Editing a nanobody against a bacterial NADAR domain-containing protein

The target is a NADAR domain-containing protein from bacteria: MRRIGNITAFFGAADVLSNWHPCHFTYHEVAFTSTEQFMMYAKAMLFDDHDTASKILAASLPREQKRLGRAVRGFDNASWERCRESIMFVGCREKFRQNAELAAVLRDTGSSVLVEASPYDRIWGVGLGETDPRLADSSNWQGLNLLGKTLMRVRDVLFPQ

The starting nanobody, numbered sequentially along its chain, is: EVQLQESGGGLVQAGGSLRLSCAASGSFLPLYRSGWYRQAPGKQREVVAVISPVLNINYVDSVKGRFTISRDNAKNTVYLQMNSLKPEDTAVYYCNVKDLLAITKSEWGKGTLVTVSS

Predicted starting complex, target first:
């Protein structure tokens, strides 16, 4: 993680805030090994693709979980867009609620604006890499930063002021 | 955990309208299949309307064209608009939700009474 004024930028699976960071959490008796696995499992269940949902739970690597999520049958992008932020919130909330050492990292970001500094992801990230000087001013961002926004909401719920 | 609170029931004359609301606490509606059920005195509980997270909607034939189910994700609420009410619609109406990720869990409201007089 890198602090830039009031911004905390993160990227990559080694970073606690990343969806690919290894963890363990449960939701209604189902166990997950990353937020990526949760997101792809929920996607498969949303479109009633139970075969793909089972394969996602059996996959240990986020790369394979993502590949399986791209193969979900019956996928409709409009429906996914309506649900994906709520799904991400639940996954991130449970990841940090159930893992105190990871929660401490999230808490210690204080009130800073959280940014996924991905040069390639313009939905969950900002479309700018970690070393890009344009990160400092949100008017330069080239993505929605939905993961950063979701993490800030989870931070507020878990550590209310 | 999900807690459900129904409202909007009451006494209405035939031909009238009511709007039922089901407010869910502690849940995200995109993760729930939601529905309205009803139970008339001396009868089994029957499905009235269901709505999936992807907005697939089904009605029992007896209410098609008169009842409309909808959802408001911002308010975490499911609605049943009931128009052209008939005495045979008299029942206790129950809200039900089933989390898509909790295979065996289903949550029920306590019910709201709808009485349609002739």
């Amino acid at each position: 993680m890198r602090r830039i004024g009031n911004i905390t930028a993160f990227f990559g699976a080694a970073d606690v805030l990343s969806n690919w960071h290894p963890c363990h959490f449960t939701y209604h008796e189902v166990a997950f090994t990353s937020t990526e696995q949760f997101m792809m499992y929920a996607k498969a269940m949303l479109f009633d693709d139970h075969d793909t949902a089972s394969k996602i739970l059996a996959a240990s690597l986020p790369r394979e979980q993502k590949r399986l999520g791209r193969a979900v049958r019956g996928f409709d992008n409009a429906s996914w867009e309506r649900c994906r932020e709520s799904i991400m919130f639940v996954g991130c909330r449970e990841k940090f609620r159930q893992n105190a050492e990871l929660a401490a990292v999230l808490r210690d970001t204080g009130s800073s604006v959280l940014v996924e500094a991905s040069p390639y992801d313009r939905i969950w990230g900002v479309g700018l890499g970690e070393t890009d000087p344009r990160l400092a001013d949100s008017s330069n961002w080239q993505g929605l930063n939905l993961l950063g926004k979701t993490l800030m909401r989870v931070r507020d719920v878990l550590f209310p002021q | 955990e999900v807690q459900l609170q129904e409202s909007g029931g009451g006494l209405v004359q035939a031909g009238g309208s009511l709007r039922l609301s089901c407010a869910a606490s502690g849940s995200f509606l995109p993760l729930y299949r939601s529905g309205w059920y009803r139970q008339a005195p001396g009868k089994q509980r029957e499905v009235v309307a269901v709505i999936s997270p992807v907005l697939n909607i089904n009605y029992v034939d007896s209410v098609k064209g008169r009842f409309t189910i909808s959802r408001d994700n911002a308010k975490n609420t499911v609605y049943l608009q009931m128009n052209s009410l008939k005495p045979e619609d008299t029942a206790v109406y129950y809200c039900n939700v089933k989390d898509l990720l909790a295979i065996t869990k289903s949550e029920w409201g306590k019910g709201t009474l709808v009485t349609v007089s002739s």

All structures and outcomes here are computed rather than measured, with binding judged from the predicted interface.

The first variant puts arginine in place of the binder's Val54, in CDR2, and valine in place of Leu101, in CDR3. It outperforms the starting design in silico and becomes the parent for further edits. Arg54 keeps valine's packing against target Leu46 and Phe47, leaves Ser79, and takes over the salt bridge to Asp48 from binder Arg33. Val101 stays against target Tyr27, Phe38 and Tyr41, trading Ala42 and Met45 for Val30 and Phe32. Arginine suits a greasy patch with an acid beside it, but either edit could account for the gain.

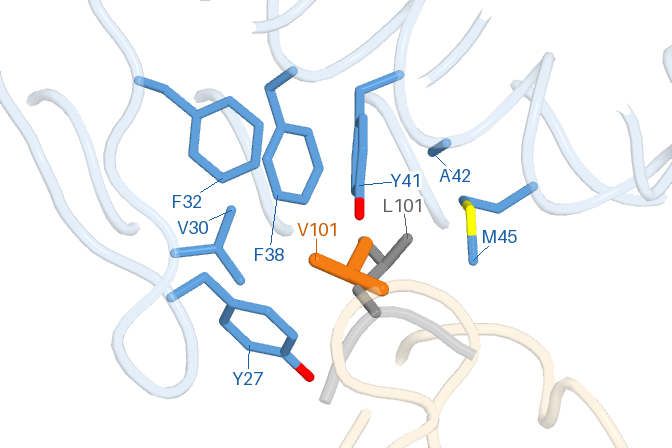
Valine (orange) in place of Leu101 (gray), with target residues in blue, including Tyr27, Phe38 and Tyr41. In every panel, a dashed line is a polar contact in that particular model; the text goes by what most predictions agree on, which may be fewer bonds.

Next comes glutamate in place of the binder's Asp99, in CDR3. The predicted effect is strongly negative, and the parent stays. Aspartate hydrogen-bonds to target Tyr27 and rests against it, whereas the variant cannot be placed reliably on the target. The charge is unchanged, so the extra length may be the problem.

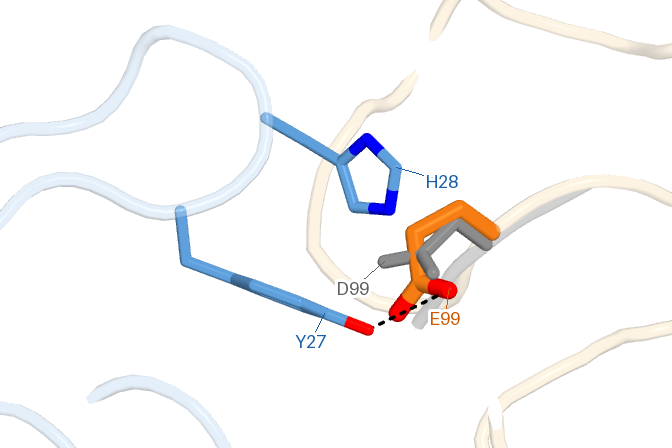
Glutamate in place of Asp99, with target Tyr27 and His28.

The binder then receives glutamate in place of Pro30, in CDR1, and aspartate in place of Leu100, in CDR3. This variant ranks lower and is set aside. Proline lies against target Cys83 and Ile87, while Glu30 hydrogen-bonds to Ser86 instead. Leu100 covers target Met45 and Leu46, but Asp100 only grazes Met45, and the binder shifts position. A charge beside these nonpolar residues is plausibly costly, although the edits cannot be separated.

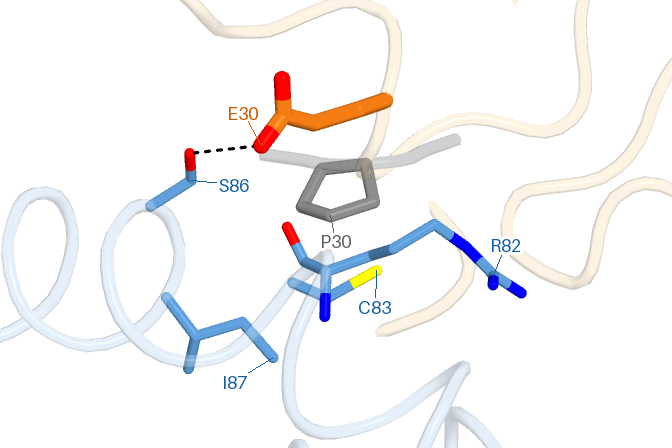
Glutamate in place of Pro30, with target Cys83, Ser86 and Ile87.

With isoleucine in place of Leu29, in CDR1, the binder is less likely to bind, by the model, and the edit is dropped. In this parent, leucine nestles among target Tyr27, Phe38, Ile87 and Val90; isoleucine makes no lasting contact. The two are isomers, so branching closer to the backbone may change how the loop sits.

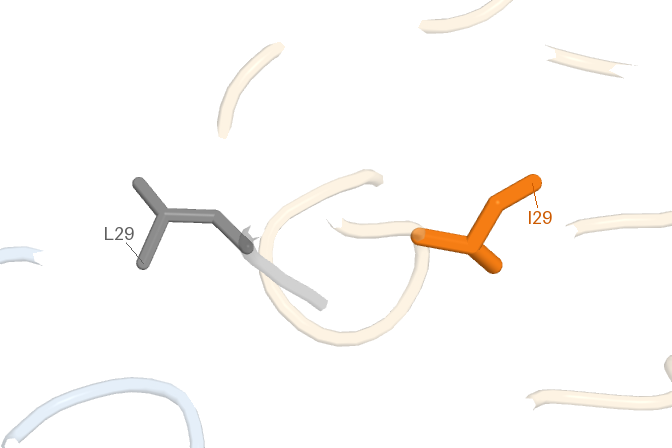
Isoleucine in place of Leu29, with the old binder laid onto the new pose and no target residue near enough to draw.

Asparagine in place of the binder's Pro30 has a positive predicted effect and is carried forward. Proline's packing on target Cys83 and Ile87 gives way to a hydrogen bond with the backbone of Arg82. Elsewhere, binder Arg54 gains a hydrogen bond to the backbone of target Leu46, and binder Arg33 regains its salt bridge to Asp48. A short, neutral amide can donate and accept hydrogen bonds, which seems to suit this face of the target helix.

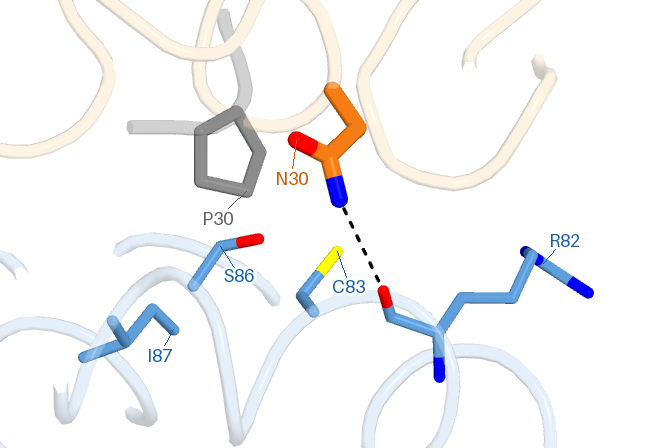
Asparagine in place of Pro30, with target Arg82, Cys83, Ser86 and Ile87.

Glutamate in place of the binder's Asp99 is now tried on the new parent. It underperforms in silico and is not kept. Glu99 retains the hydrogen bond to target Tyr27 and adds one to His28, but binder Val101 leaves target Phe38, and the salt bridge from binder Arg33 disappears. The longer acid may reach its partners at its neighbors' expense.

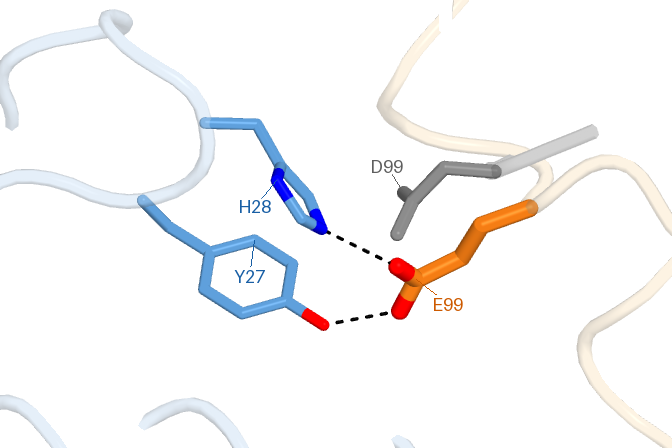
Glutamate in place of Asp99 on the new parent, with target Tyr27 and His28.

Another variant combines leucine in place of the binder's Gly26, in CDR1, with leucine in place of Val101. It ranks higher and becomes the parent. Gly26 only brushes target Arg93, and Leu26 has no consistent contact, but neighboring Ser27 now hydrogen-bonds to that arginine. The restored Leu101 keeps valine's contacts with target Tyr27, Phe38, Tyr41 and Ala42 and also reaches Met45. Better filling of this hydrophobic pocket and a rearranged CDR1 are both possible explanations.

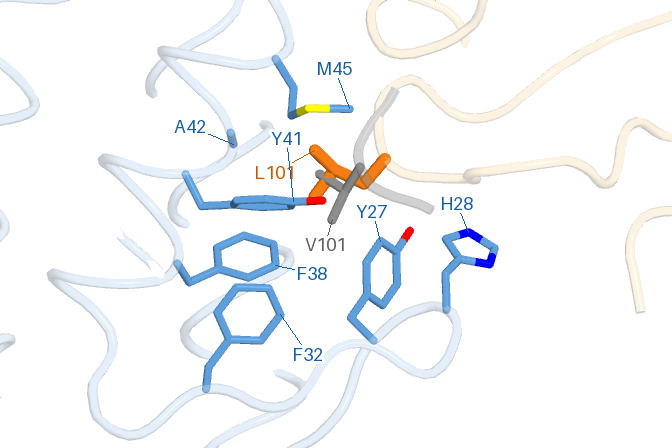
Leucine in place of Val101, with target Tyr27, Phe38, Tyr41, Ala42 and Met45.

Tyrosine in place of Leu55, in the binder's CDR2, gives a negative predicted effect, so leucine stays. Both side chains lie against target Arg82, but with tyrosine, binder Asn30 loses its hydrogen bond to that residue's backbone. The bulky ring may disturb the fit of the adjacent loop.

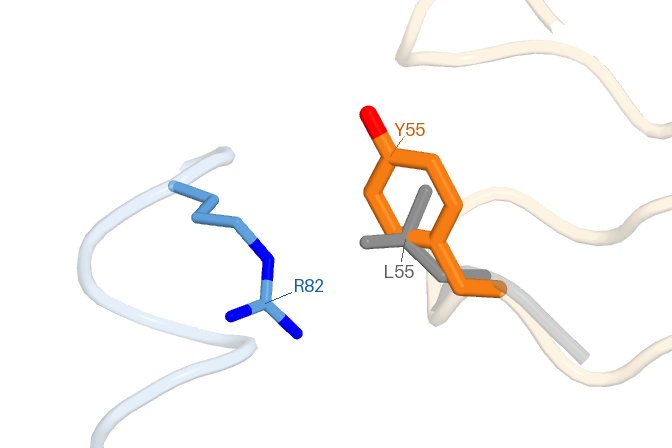
Tyrosine in place of Leu55, with target Arg82.

Within CDR3, glycine in place of Leu101 comes together with serine in place of Ile103. By the model, this variant is far less likely to bind, and it is discarded. In the parent, Leu101 occupies the pocket around target Phe38 and Tyr41, while Ile103 hardly reaches Val30. The variant has no dependable predicted placement. Emptying the pocket is a natural suspect, though serine may contribute.

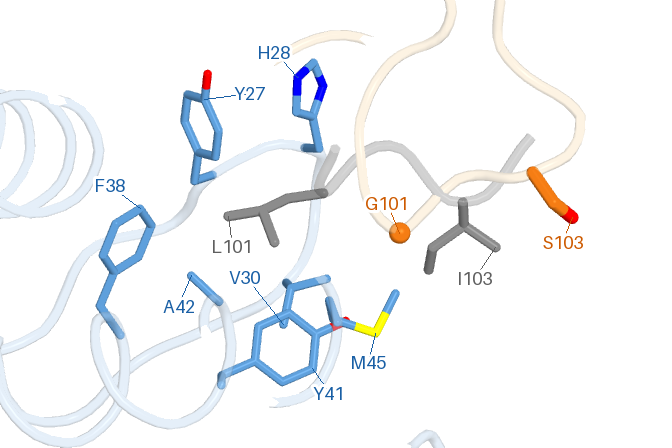
Glycine in place of Leu101 and serine in place of Ile103, laid onto the parent's pose, with target Tyr27, Val30, Phe38 and Tyr41.

With glutamate in place of the binder's Leu55, the ranking is about the same, and the parent is retained. Leucine's packing on target Arg82 dwindles to a glancing contact, and no salt bridge appears despite the opposite charges. That packing seems dispensable, which fits the idea that tyrosine's problem is its bulk.

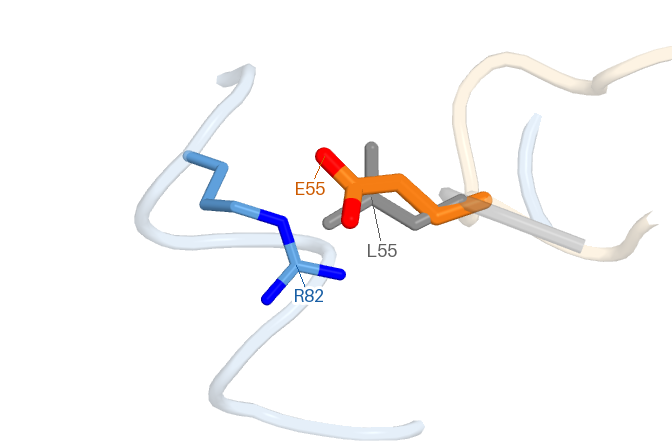
Glutamate in place of Leu55, with target Arg82.

Valine in place of the binder's Leu100 has a roughly neutral predicted effect and is not adopted. The shorter side chain only skims target Met45 and Leu46, where leucine packs fully. Binder Leu101 loses target Phe38, while binder Pro53 gains Leu46. A smaller nonpolar residue appears tolerable, perhaps because other contacts compensate.

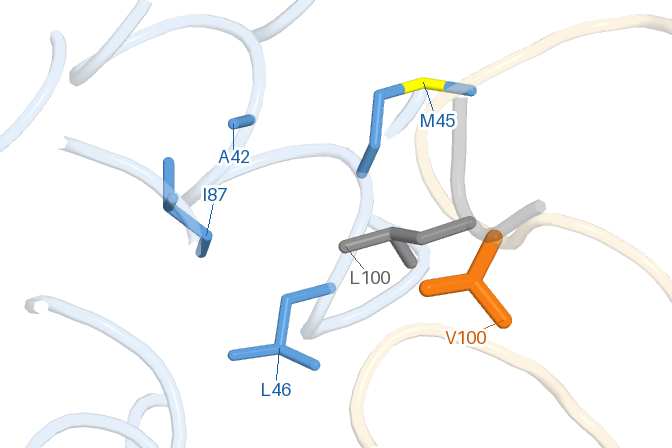
Valine in place of Leu100, with target Met45 and Leu46.

The following variant has leucine in place of the binder's Arg54 and threonine in place of Ala102, in CDR3. It ranks far lower, leaving the parent unchanged. Leu54 still lies against target Leu46 and Phe47, but loses arginine's salt bridge to Asp48, its hydrogen bond to the Leu46 backbone and its contact with Ser79. Thr102 meets target His28 just as alanine does. The contacts point toward the missing arginine, although neither edit is tested alone.

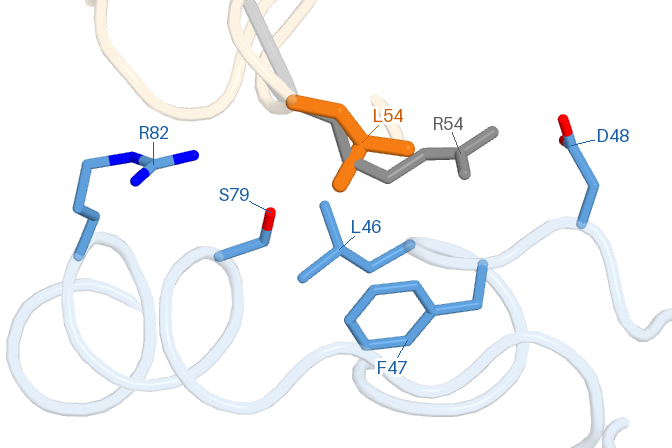
Leucine in place of Arg54, with target Leu46, Phe47, Asp48 and Ser79.

Asparagine in place of the binder's Leu100 underperforms in silico and goes no further. Like valine, it makes only faint contact with target Met45 and Leu46, but here binder Leu101 loses Tyr41 and Met45 as well as Phe38. The comparison suggests that nonpolar character matters more than size at position 100, possibly because it helps seat the next residue.

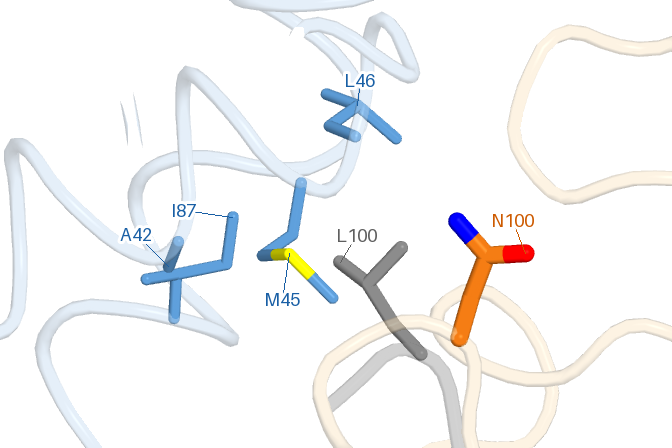
Asparagine in place of Leu100, with target Met45 and Leu46.

For glycine in place of the binder's Asn30, the predicted effect is strongly negative, and asparagine is kept. In this parent the amide hydrogen-bonds to target Ser86 and the backbone of Arg82; glycine merely brushes Cys83. Losing those bonds probably removes an anchor, and glycine's flexibility may also loosen CDR1.

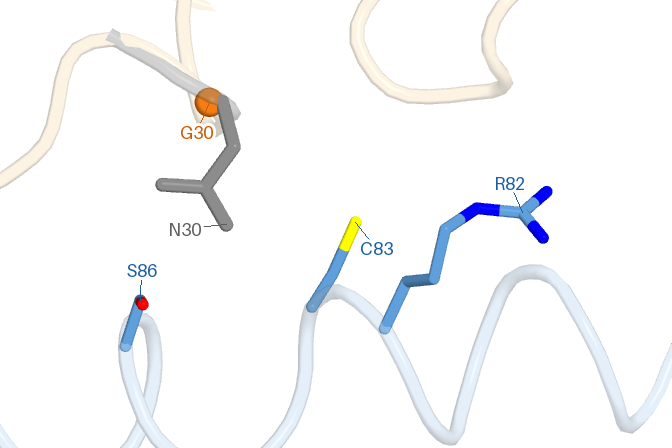
Glycine in place of Asn30, with target Arg82, Cys83 and Ser86.

Valine in place of Pro53, in CDR2, makes the binder more likely to bind, by the model, and this variant becomes the parent. Proline sits at the fringe of target Leu46, Arg82 and Cys83, whereas valine packs directly against Leu46. Closer hydrophobic contact is a reasonable explanation, though releasing proline's backbone constraint could also help.

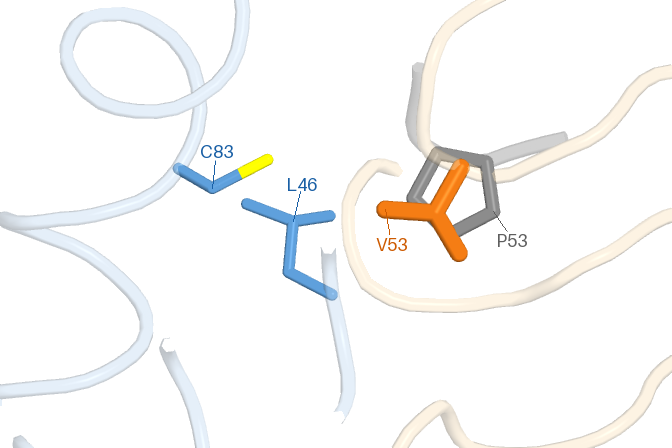
Valine in place of Pro53, with target Leu46 and Cys83.

Glutamate in place of the binder's Phe28, in CDR1, performs about as well as the parent in silico and is not taken up. The phenyl ring lies across target Ser86, Phe89 and Val90. Glutamate gives up Val90 but adds a hydrogen bond to Ser86 and a salt bridge to Arg153. The polar gains appear to offset the lost packing.

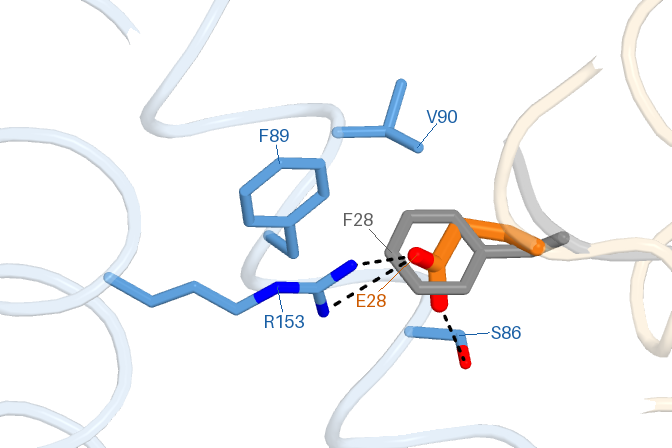
Glutamate in place of Phe28, with target Ser86, Phe89, Val90 and Arg153.

A further variant carries tyrosine in place of the binder's Asp99 and glutamine in place of Leu101. It ranks far lower, and the parent stands. Asp99 hydrogen-bonds to target Tyr27 and His28, and Leu101 fills the neighboring pocket; with both replaced, the model finds no convincing arrangement. A large ring at a site that seems to prefer a short acid, or a polar amide in a hydrophobic pocket, could be responsible.

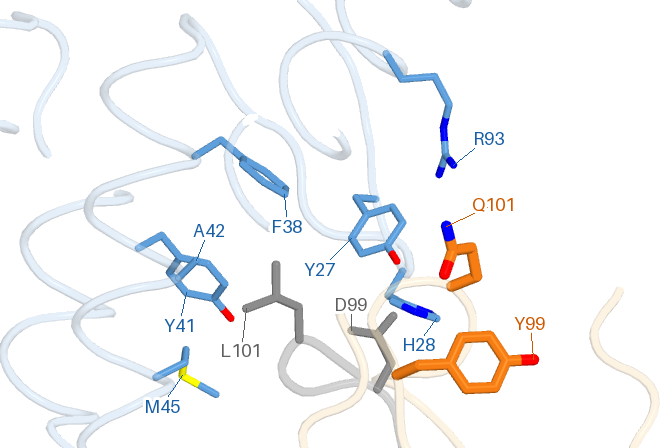
Tyrosine in place of Asp99 and glutamine in place of Leu101, laid onto the parent's pose, with target Tyr27, His28, Phe38 and Tyr41.

The best design overall carries Leu26, Asn30, Val53 and Arg54, with position 101 back at its original leucine. It ranks far higher than the starting nanobody, and its interface is predicted with confidence.

Its sequence is: EVQLQESGGGLVQAGGSLRLSCAASLSFLNLYRSGWYRQAPGKQREVVAVISVRLNINYVDSVKGRFTISRDNAKNTVYLQMNSLKPEDTAVYYCNVKDLLAITKSEWGKGTLVTVSS

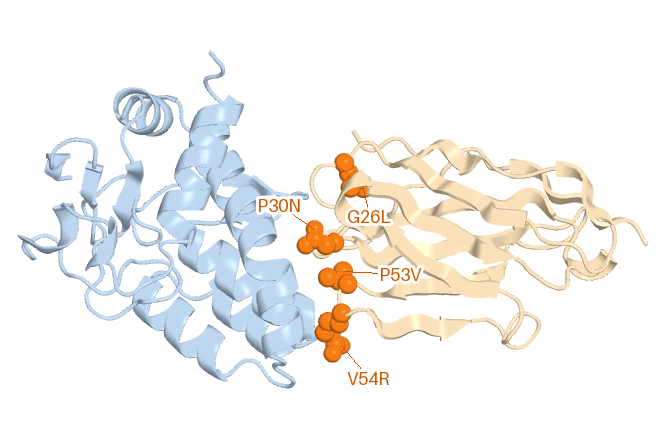
The final complex, with the target in pale blue, the binder in pale orange and side chains that differ from the start as orange spheres.

Against this target, the predictions favor hydrophobic packing framed by well-placed polar side chains. In CDR3, they favor leucine at 101 for the pocket of target Tyr27, Phe38, Tyr41, Ala42 and Met45, leucine or valine at 100 beside Met45 and Leu46, and aspartate at 99 for Tyr27 and His28. In CDR2, they favor valine at 53 against target Leu46 and arginine at 54 reaching Asp48. In CDR1, asparagine at 30 is preferred for target Ser86 and the Arg82 backbone, while Leu31 packs along the same helix. The support for binder Leu26, Arg54 and Leu101 comes only from paired edits. Binder positions 28 and 55 tolerate glutamate without a predicted gain.

The predictions argue against a longer acid at binder position 99, a polar residue at 100, isoleucine at 29, glycine at 30 and a bulky ring at 55. They also caution, on the evidence of paired edits, against removing the charge at 54 or the hydrophobic side chain at 101.